The binder covers a largely helical surface of a bacterial aspartate racemase. One side of this site is an alanine-rich helix, whose short side chains leave room for hydrophobic groups to settle against it. The other is a patch of helices and loops that mixes acidic, polar and nonpolar residues.

Target sequence: MTAEKILEKGLKNIALLGTKYTMEQDFYKSKLIEKGINVIIPDKNDIEIINKVIYDELCLGTINSNSKKKFLEIVDKLRSKGAEGIILGCTEIGLLIKNEDTDVPLFDTAVIHAEEAAIYSIL

Starting minibinder, 82 residues: MWRIFREAVRIFAREMRGYRFKDKRASYRVALAFLKALYRNGRISRRFIRDFKRYASRQENLTFDDYVRAIYDFGERRLRHA

The two are predicted to dock like this:
Amino acid sequence: MTAEKILEKGLKNIALLGTKYTMEQDFYKSKLIEKGINVIIPDKNDIEIINKVIYDELCLGTINSNSKKKFLEIVDKLRSKGAEGIILGCTEIGLLIKNEDTDVPLFDTAVIHAEEAAIYSIL
Amino acid sequence: MWRIFREAVRIFAREMRGYRFKDKRASYRVALAFLKALYRNGRISRRFIRDFKRYASRQENLTFDDYVRAIYDFGERRLRHA
């Protein structure tokens, strides 16, 4: 589903954000690659920043503007590496950064699944 | 319209069972996305969404299942006998 939404927009180079576990697991990346999507992950230091913010702030209900700035800087680095869109493998990230915060399209997997359920209601 | 809505809620509840929301605001955001998609497809009114947001804003500690139940109840009252 997420891959299909990406391909509908004609995008091929996609960054993946999530927990450290999500970003480093080959299984999820391999499924995207099978569909013709090149997967970009942040560098090791940025992975640690993202993971720490998720567990230390977002999971505790805290939205920190400095952490938002750090995430947007990471998005800019990913864009410079060729990312045309970003998968949010952890939907809590969508509490921190939103589509109006960046020119790079964000693809939240949980949100996409919810929208698909509304479409498939006829069946 | 009620039957289509009811089936959508059932599918939504089923498809989201495996998700582990780390923060209850994330579950609200996902429930709201579902409602907005229903609205875009002509299944509910914008007033439905407005009323749901008002209800949710007056609640504390709602779980995802609580949101699903609230959505179902809203649809039953608004769509079943329309």

The binder's first two helices lie against target residues A110 to Y120, while the loop between them reaches toward target Y55, C59, T91 and E92. Every structure and outcome here is a computational prediction, untested by experiment. Each variant is compared with the parent sequence, the best design so far, and a mutation is carried forward only where stated.

Binder V30, in the second helix, lightly brushes target T91, A110, V111 and A114. What does V30N do?

Result: A large predicted loss, and the binder can no longer be placed reliably. Asparagine probably brings an amide into a mostly nonpolar space where it finds no hydrogen-bond partners.

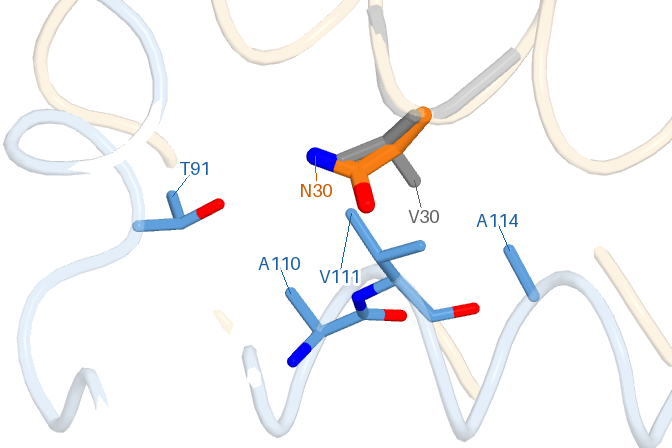
V30N beside target T91, A110, V111 and A114, with the old side chain gray, the new one orange and target residues blue. In every panel, a dashed line is a polar contact in that particular model; the text follows the consensus of the predictions, so the two can differ.

In the binder's loop, D23 makes a backbone hydrogen bond to target E92 and rests against target L95. How does D23S fare?

Result: The calculation favors it, and it becomes the parent sequence. Serine keeps the hydrogen bond and contacts target C59 in place of L95. Removing a negative charge beside target E92 may relieve repulsion.

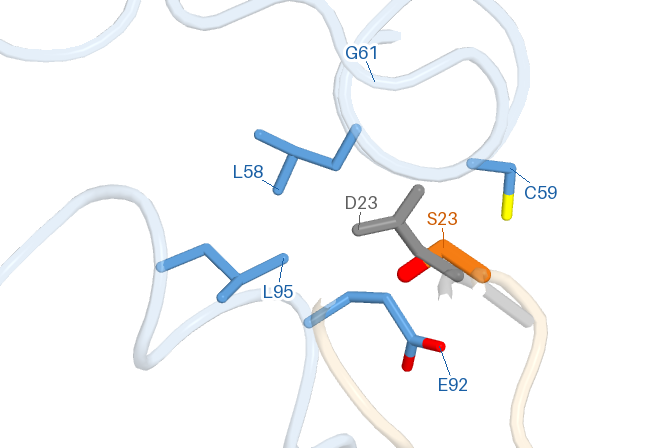
D23S with target L58, C59, G61, E92 and L95.

Binder E7, in the first helix, only grazes target S121. What follows from shortening it with E7D?

Result: Predicted binding is unchanged. Aspartate keeps the same charge and the same marginal contact.

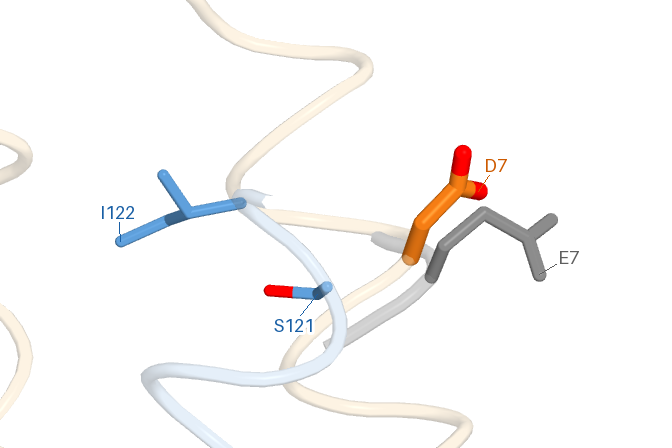
E7D near target S121 and I122.

Earlier in that helix, binder R3 has no lasting contact with the target. What is the effect of R3K?

Result: The mutation is predicted to be neutral. Lysine preserves the positive charge and likewise stays out of the interface.

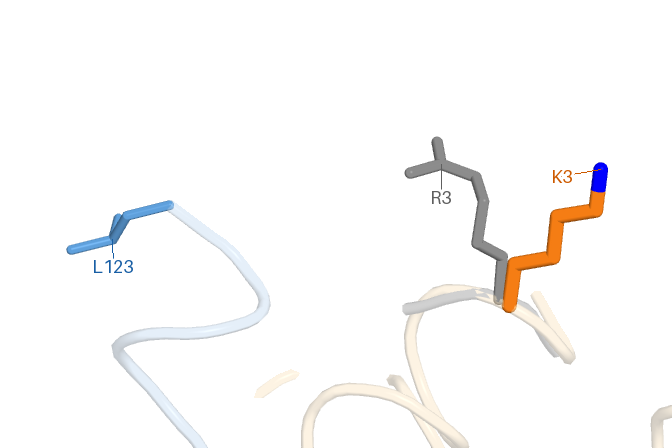
R3K shown with target L123.

Binder A8, also in the first helix, just reaches target A117 and S121. What happens with the bulkier A8I?

Result: The calculation shows no real preference. Isoleucine packs against target A118 and S121, but binder I11 loses target A117, so the changes may offset each other.

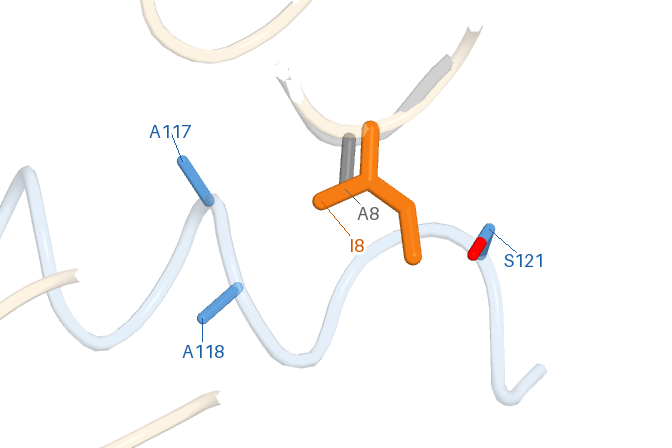
A8I with target A117, A118 and S121.

From the same alanine and its faint contacts, how does A8V compare?

Result: Predicted binding stays about level. Valine meets target A118, while binder F34 loses target A117. Both larger residues seem to trade one contact for another.

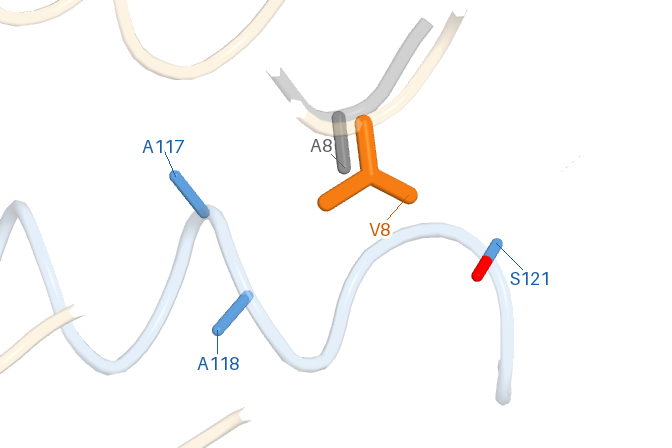
A8V with target A117, A118 and S121.

Early in the second helix, binder R25 hydrogen-bonds to the backbone of target G61 and leans on target L95. What does R25N change?

Result: There is neither a predicted gain nor a loss. Asparagine retains the contact with target L95, and binder E15 gains a hydrogen bond to target H113. The bond to target G61 appears dispensable.

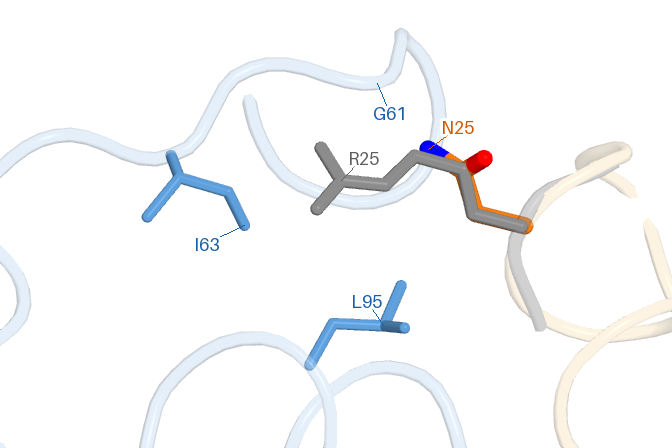
R25N near target G61, I63 and L95.

Binder M16, in the first helix, lies against target H113 and A114. How is the aromatic ring of M16Y received?

Result: Predicted binding is reduced. Tyrosine keeps both contacts and hydrogen-bonds to the backbone of target A110 and A114, but binder Y19 loses its hold on target A110 and H113. The ring may crowd out its neighbor, costing more than the new bonds return.

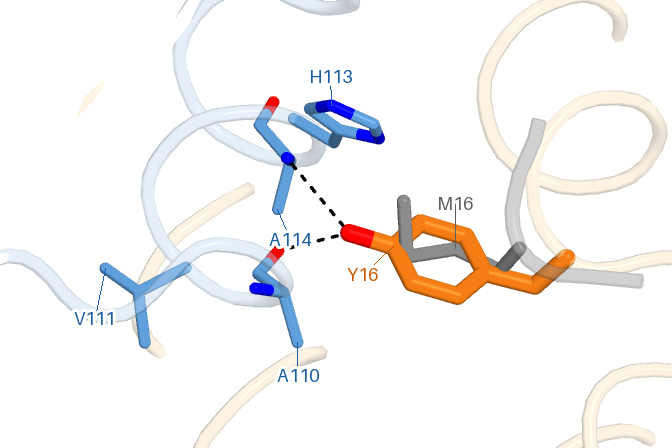
M16Y with target A110, V111, H113 and A114.

The binder's loop residue F21 rests on target T91. What comes of F21L?

Result: This variant is predicted to be neutral. Leucine only skims target T91 and E92, which suggests that a smaller nonpolar side chain suffices here.

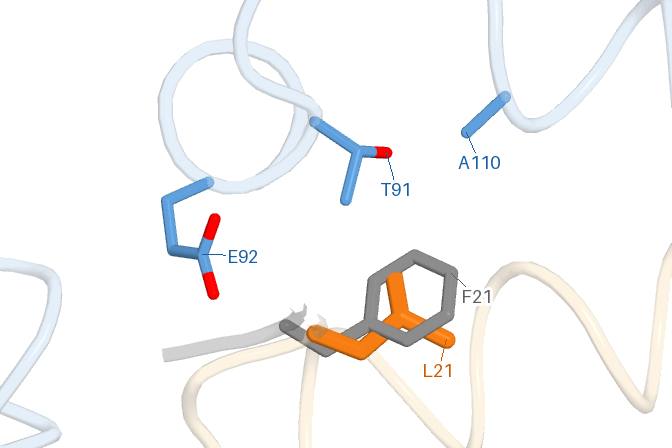
F21L beside target T91, E92 and A110.

In the second helix, binder F34 covers target A114, A117 and A118. What does F34W bring?

Result: A large predicted gain, and the mutation joins the parent sequence. Tryptophan lies over the same alanines, and its broader ring probably covers them more fully. Nearby, binder E15 gains hydrogen bonding to target H113, and binder I11 trades target A117 for Y120.

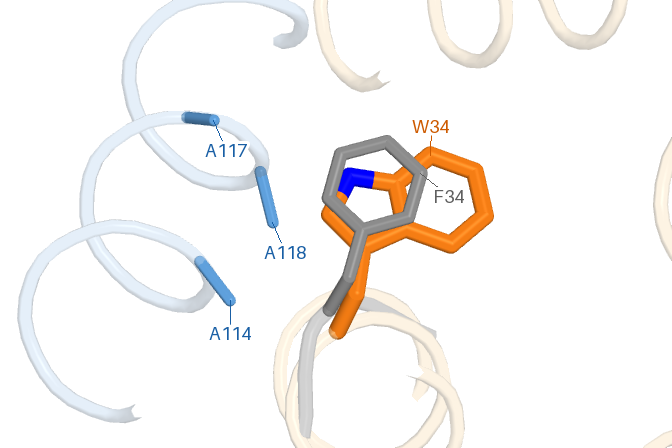
F34W with target A114, A117 and A118.

Binder R25 still touches target L95 and bonds to the backbone of target G61. What if R25E reverses its charge?

Result: Predicted binding is improved, and this variant becomes the parent sequence. Glutamate keeps only the contact with target L95, while binder V30 settles onto target T91. These contacts do not clearly explain the gain. Since uncharged asparagine is neutral in an earlier parent, the negative charge itself may help.

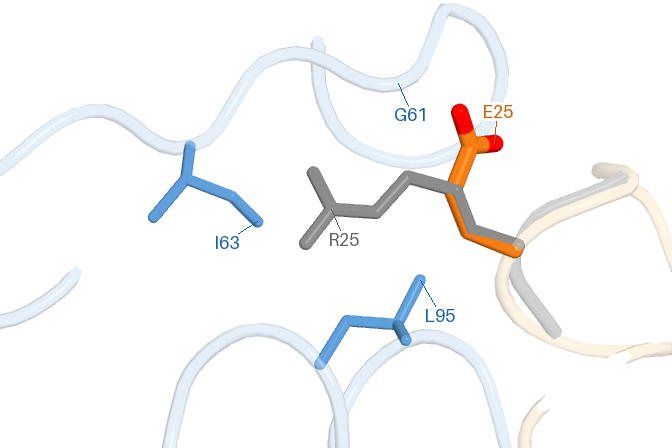
R25E near target G61, I63 and L95.

Binder R29, in the second helix, forms a salt bridge with target D108, hydrogen-bonds to the backbone of target G94, and touches target G94, L95 and V111. How does R29G fare?

Result: Predicted binding is essentially unchanged. Glycine makes no stable target contact, binder A26 replaces V30 against target T91, and binder A33 loses target V111. The contacts leave this tolerance unexplained, though exposed salt bridges often contribute little.

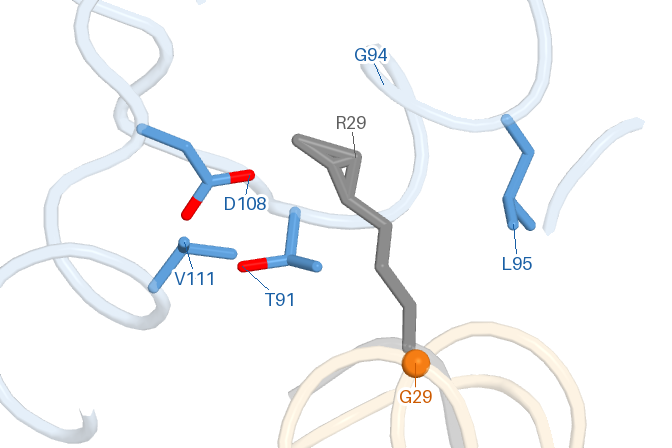
R29G with target T91, G94, L95, D108 and V111.

From the loop, binder K22 lies along target Y55, C59 and E92, with a backbone hydrogen bond to the last. What is the effect of K22L?

Result: It is disfavored by the calculation. Leucine touches only target T91, and binder F21 loses target T91 and A110. Lysine's reach, and its positive charge near an acidic residue, probably suit this spot better.

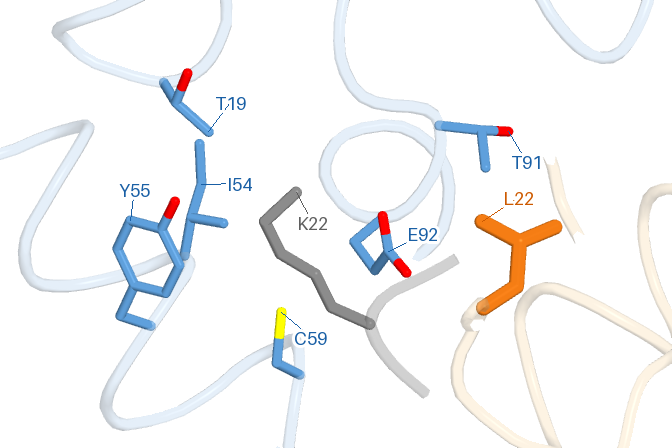
K22L with target residues including Y55, C59, T91 and E92.

Binder V30 now sits against target T91. What happens with V30Q?

Result: Predicted binding is sharply reduced, with no dependable placement of the binder. Both amides tried here fare alike, suggesting that the position needs a compact nonpolar side chain.

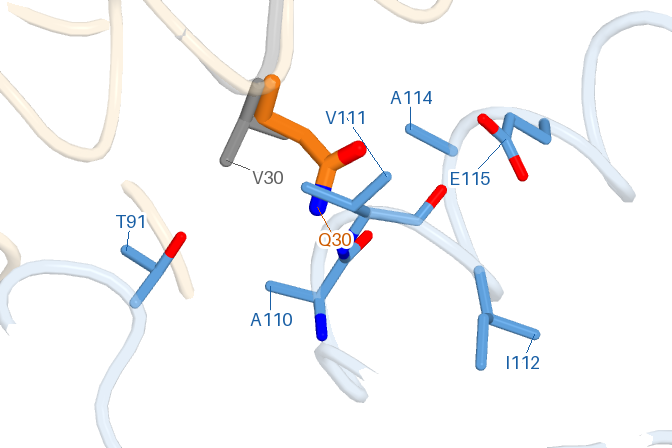
V30Q laid onto the parent's pose, with target residues including T91, A110, V111 and A114.

Binder I11, in the first helix, contacts target Y120 and S121. What does its isomer do in I11L?

Result: The calculation rates the two about equally. Leucine reaches the same residues, so the branching pattern seems to matter little.

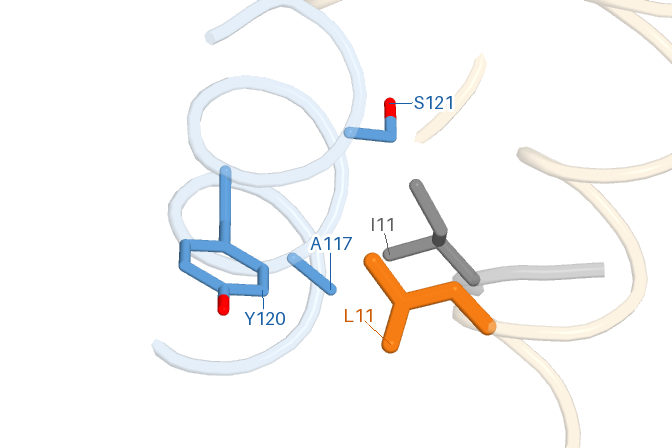
I11L beside target A117, Y120 and S121.

Binder M16 now nestles against target A110, H113 and A114. How does M16Q, of similar length, compare?

Result: The mutation is predicted to be strongly deleterious. Glutamine hydrogen-bonds to the backbone of target A110 but packs only against target A114. As with tyrosine, added hydrogen bonding apparently cannot replace methionine's flexible, nonpolar fit.

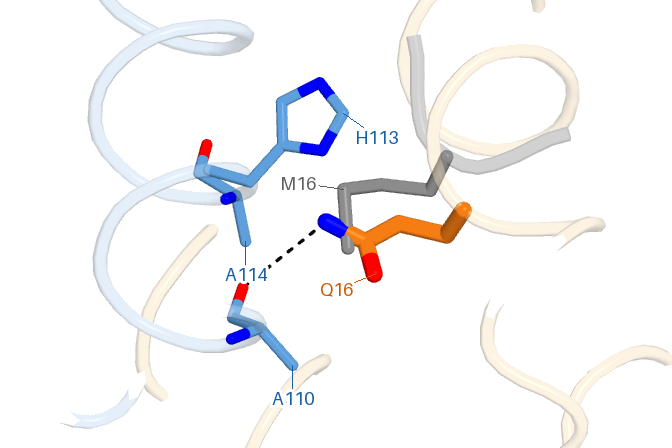
M16Q with target A110, H113 and A114.

Binder W34 lies over target A114 and A118. What does W34F do in the current parent sequence?

Result: The calculation strongly disfavors it. Phenylalanine holds only target A118, and new contacts from binder I11 and F12 to target A117 do not compensate. The swap favors tryptophan in both directions, supporting the idea that ring area matters.

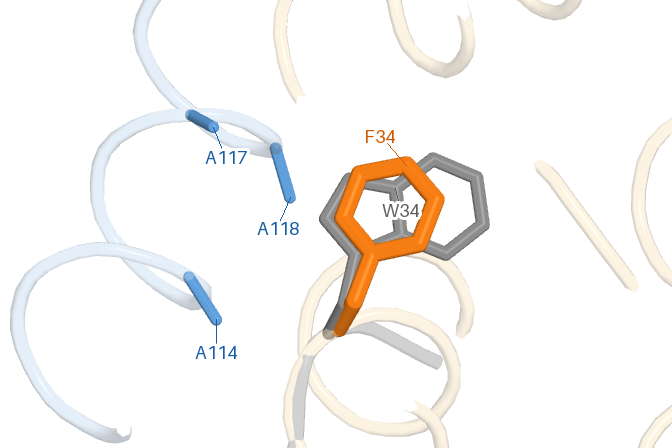
W34F with target A114, A117 and A118.

In the loop, binder F21 now touches target T91 and A110. What follows when F21Y adds a hydroxyl?

Result: A predicted loss. Tyrosine has no stable target contact, and binder Y19 leaves target H113 for T91, although binder K22 gains a salt bridge to target E92. Given that leucine is tolerated earlier, the hydroxyl's polarity or added length may unsettle the loop.

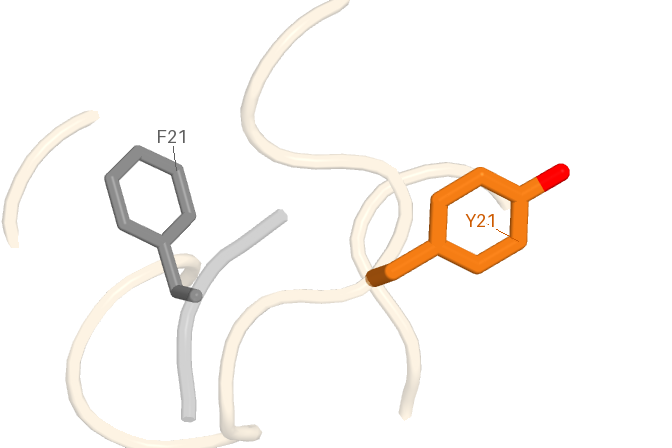
F21Y with the old binder laid onto the new pose and no target residue near enough to draw.

Late in the second helix, binder L38 meets target A118 and I122. What does L38F do?

Result: Predicted binding is greatly reduced. The binder shifts, phenylalanine finds no lasting contact, and binder I11 and A33 lose target S121 and V111, respectively. The rigid ring probably does not fit the space leucine occupies.

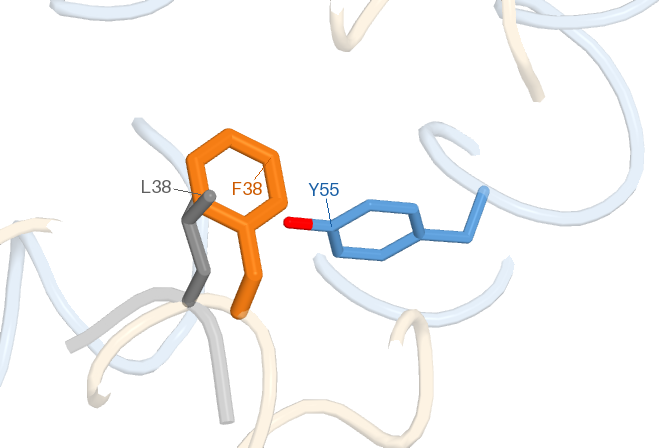
L38F with the old binder laid onto the new pose and target Y55 drawn.

The best design carries D23S, F34W and R25E. The calculation strongly favors it over the start and models its interface with confidence.

Final sequence: MWRIFREAVRIFAREMRGYRFKSKEASYRVALAWLKALYRNGRISRRFIRDFKRYASRQENLTFDDYVRAIYDFGERRLRHA

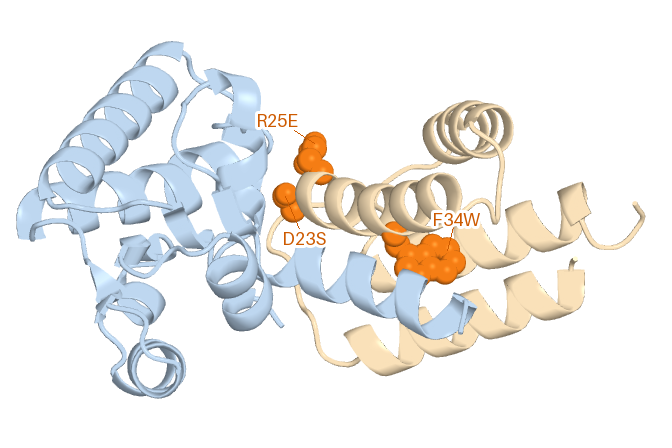
The final complex, with the target pale blue, the binder pale orange and the side chains from D23S, R25E and F34W as orange spheres.

Against this target, the predictions favor closely fitted hydrophobic side chains along the alanine-rich helix: a broad tryptophan at binder position 34, a flexible methionine at 16, a compact valine at 30 and a leucine at 38. Around target T91, E92 and L95, they favor lysine at binder position 22, serine over aspartate at 23, glutamate at 25 and a nonpolar residue at 21. Binder positions 3, 7, 8, 11 and even the well-connected 29 tolerate the mutations tried.

The predictions argue against amides at binder positions 16 and 30, tyrosine at 16 or 21, leucine at 22, and phenylalanine at 34 or 38. On this surface, they appear to reward nonpolar fit more than extra hydrogen bonds.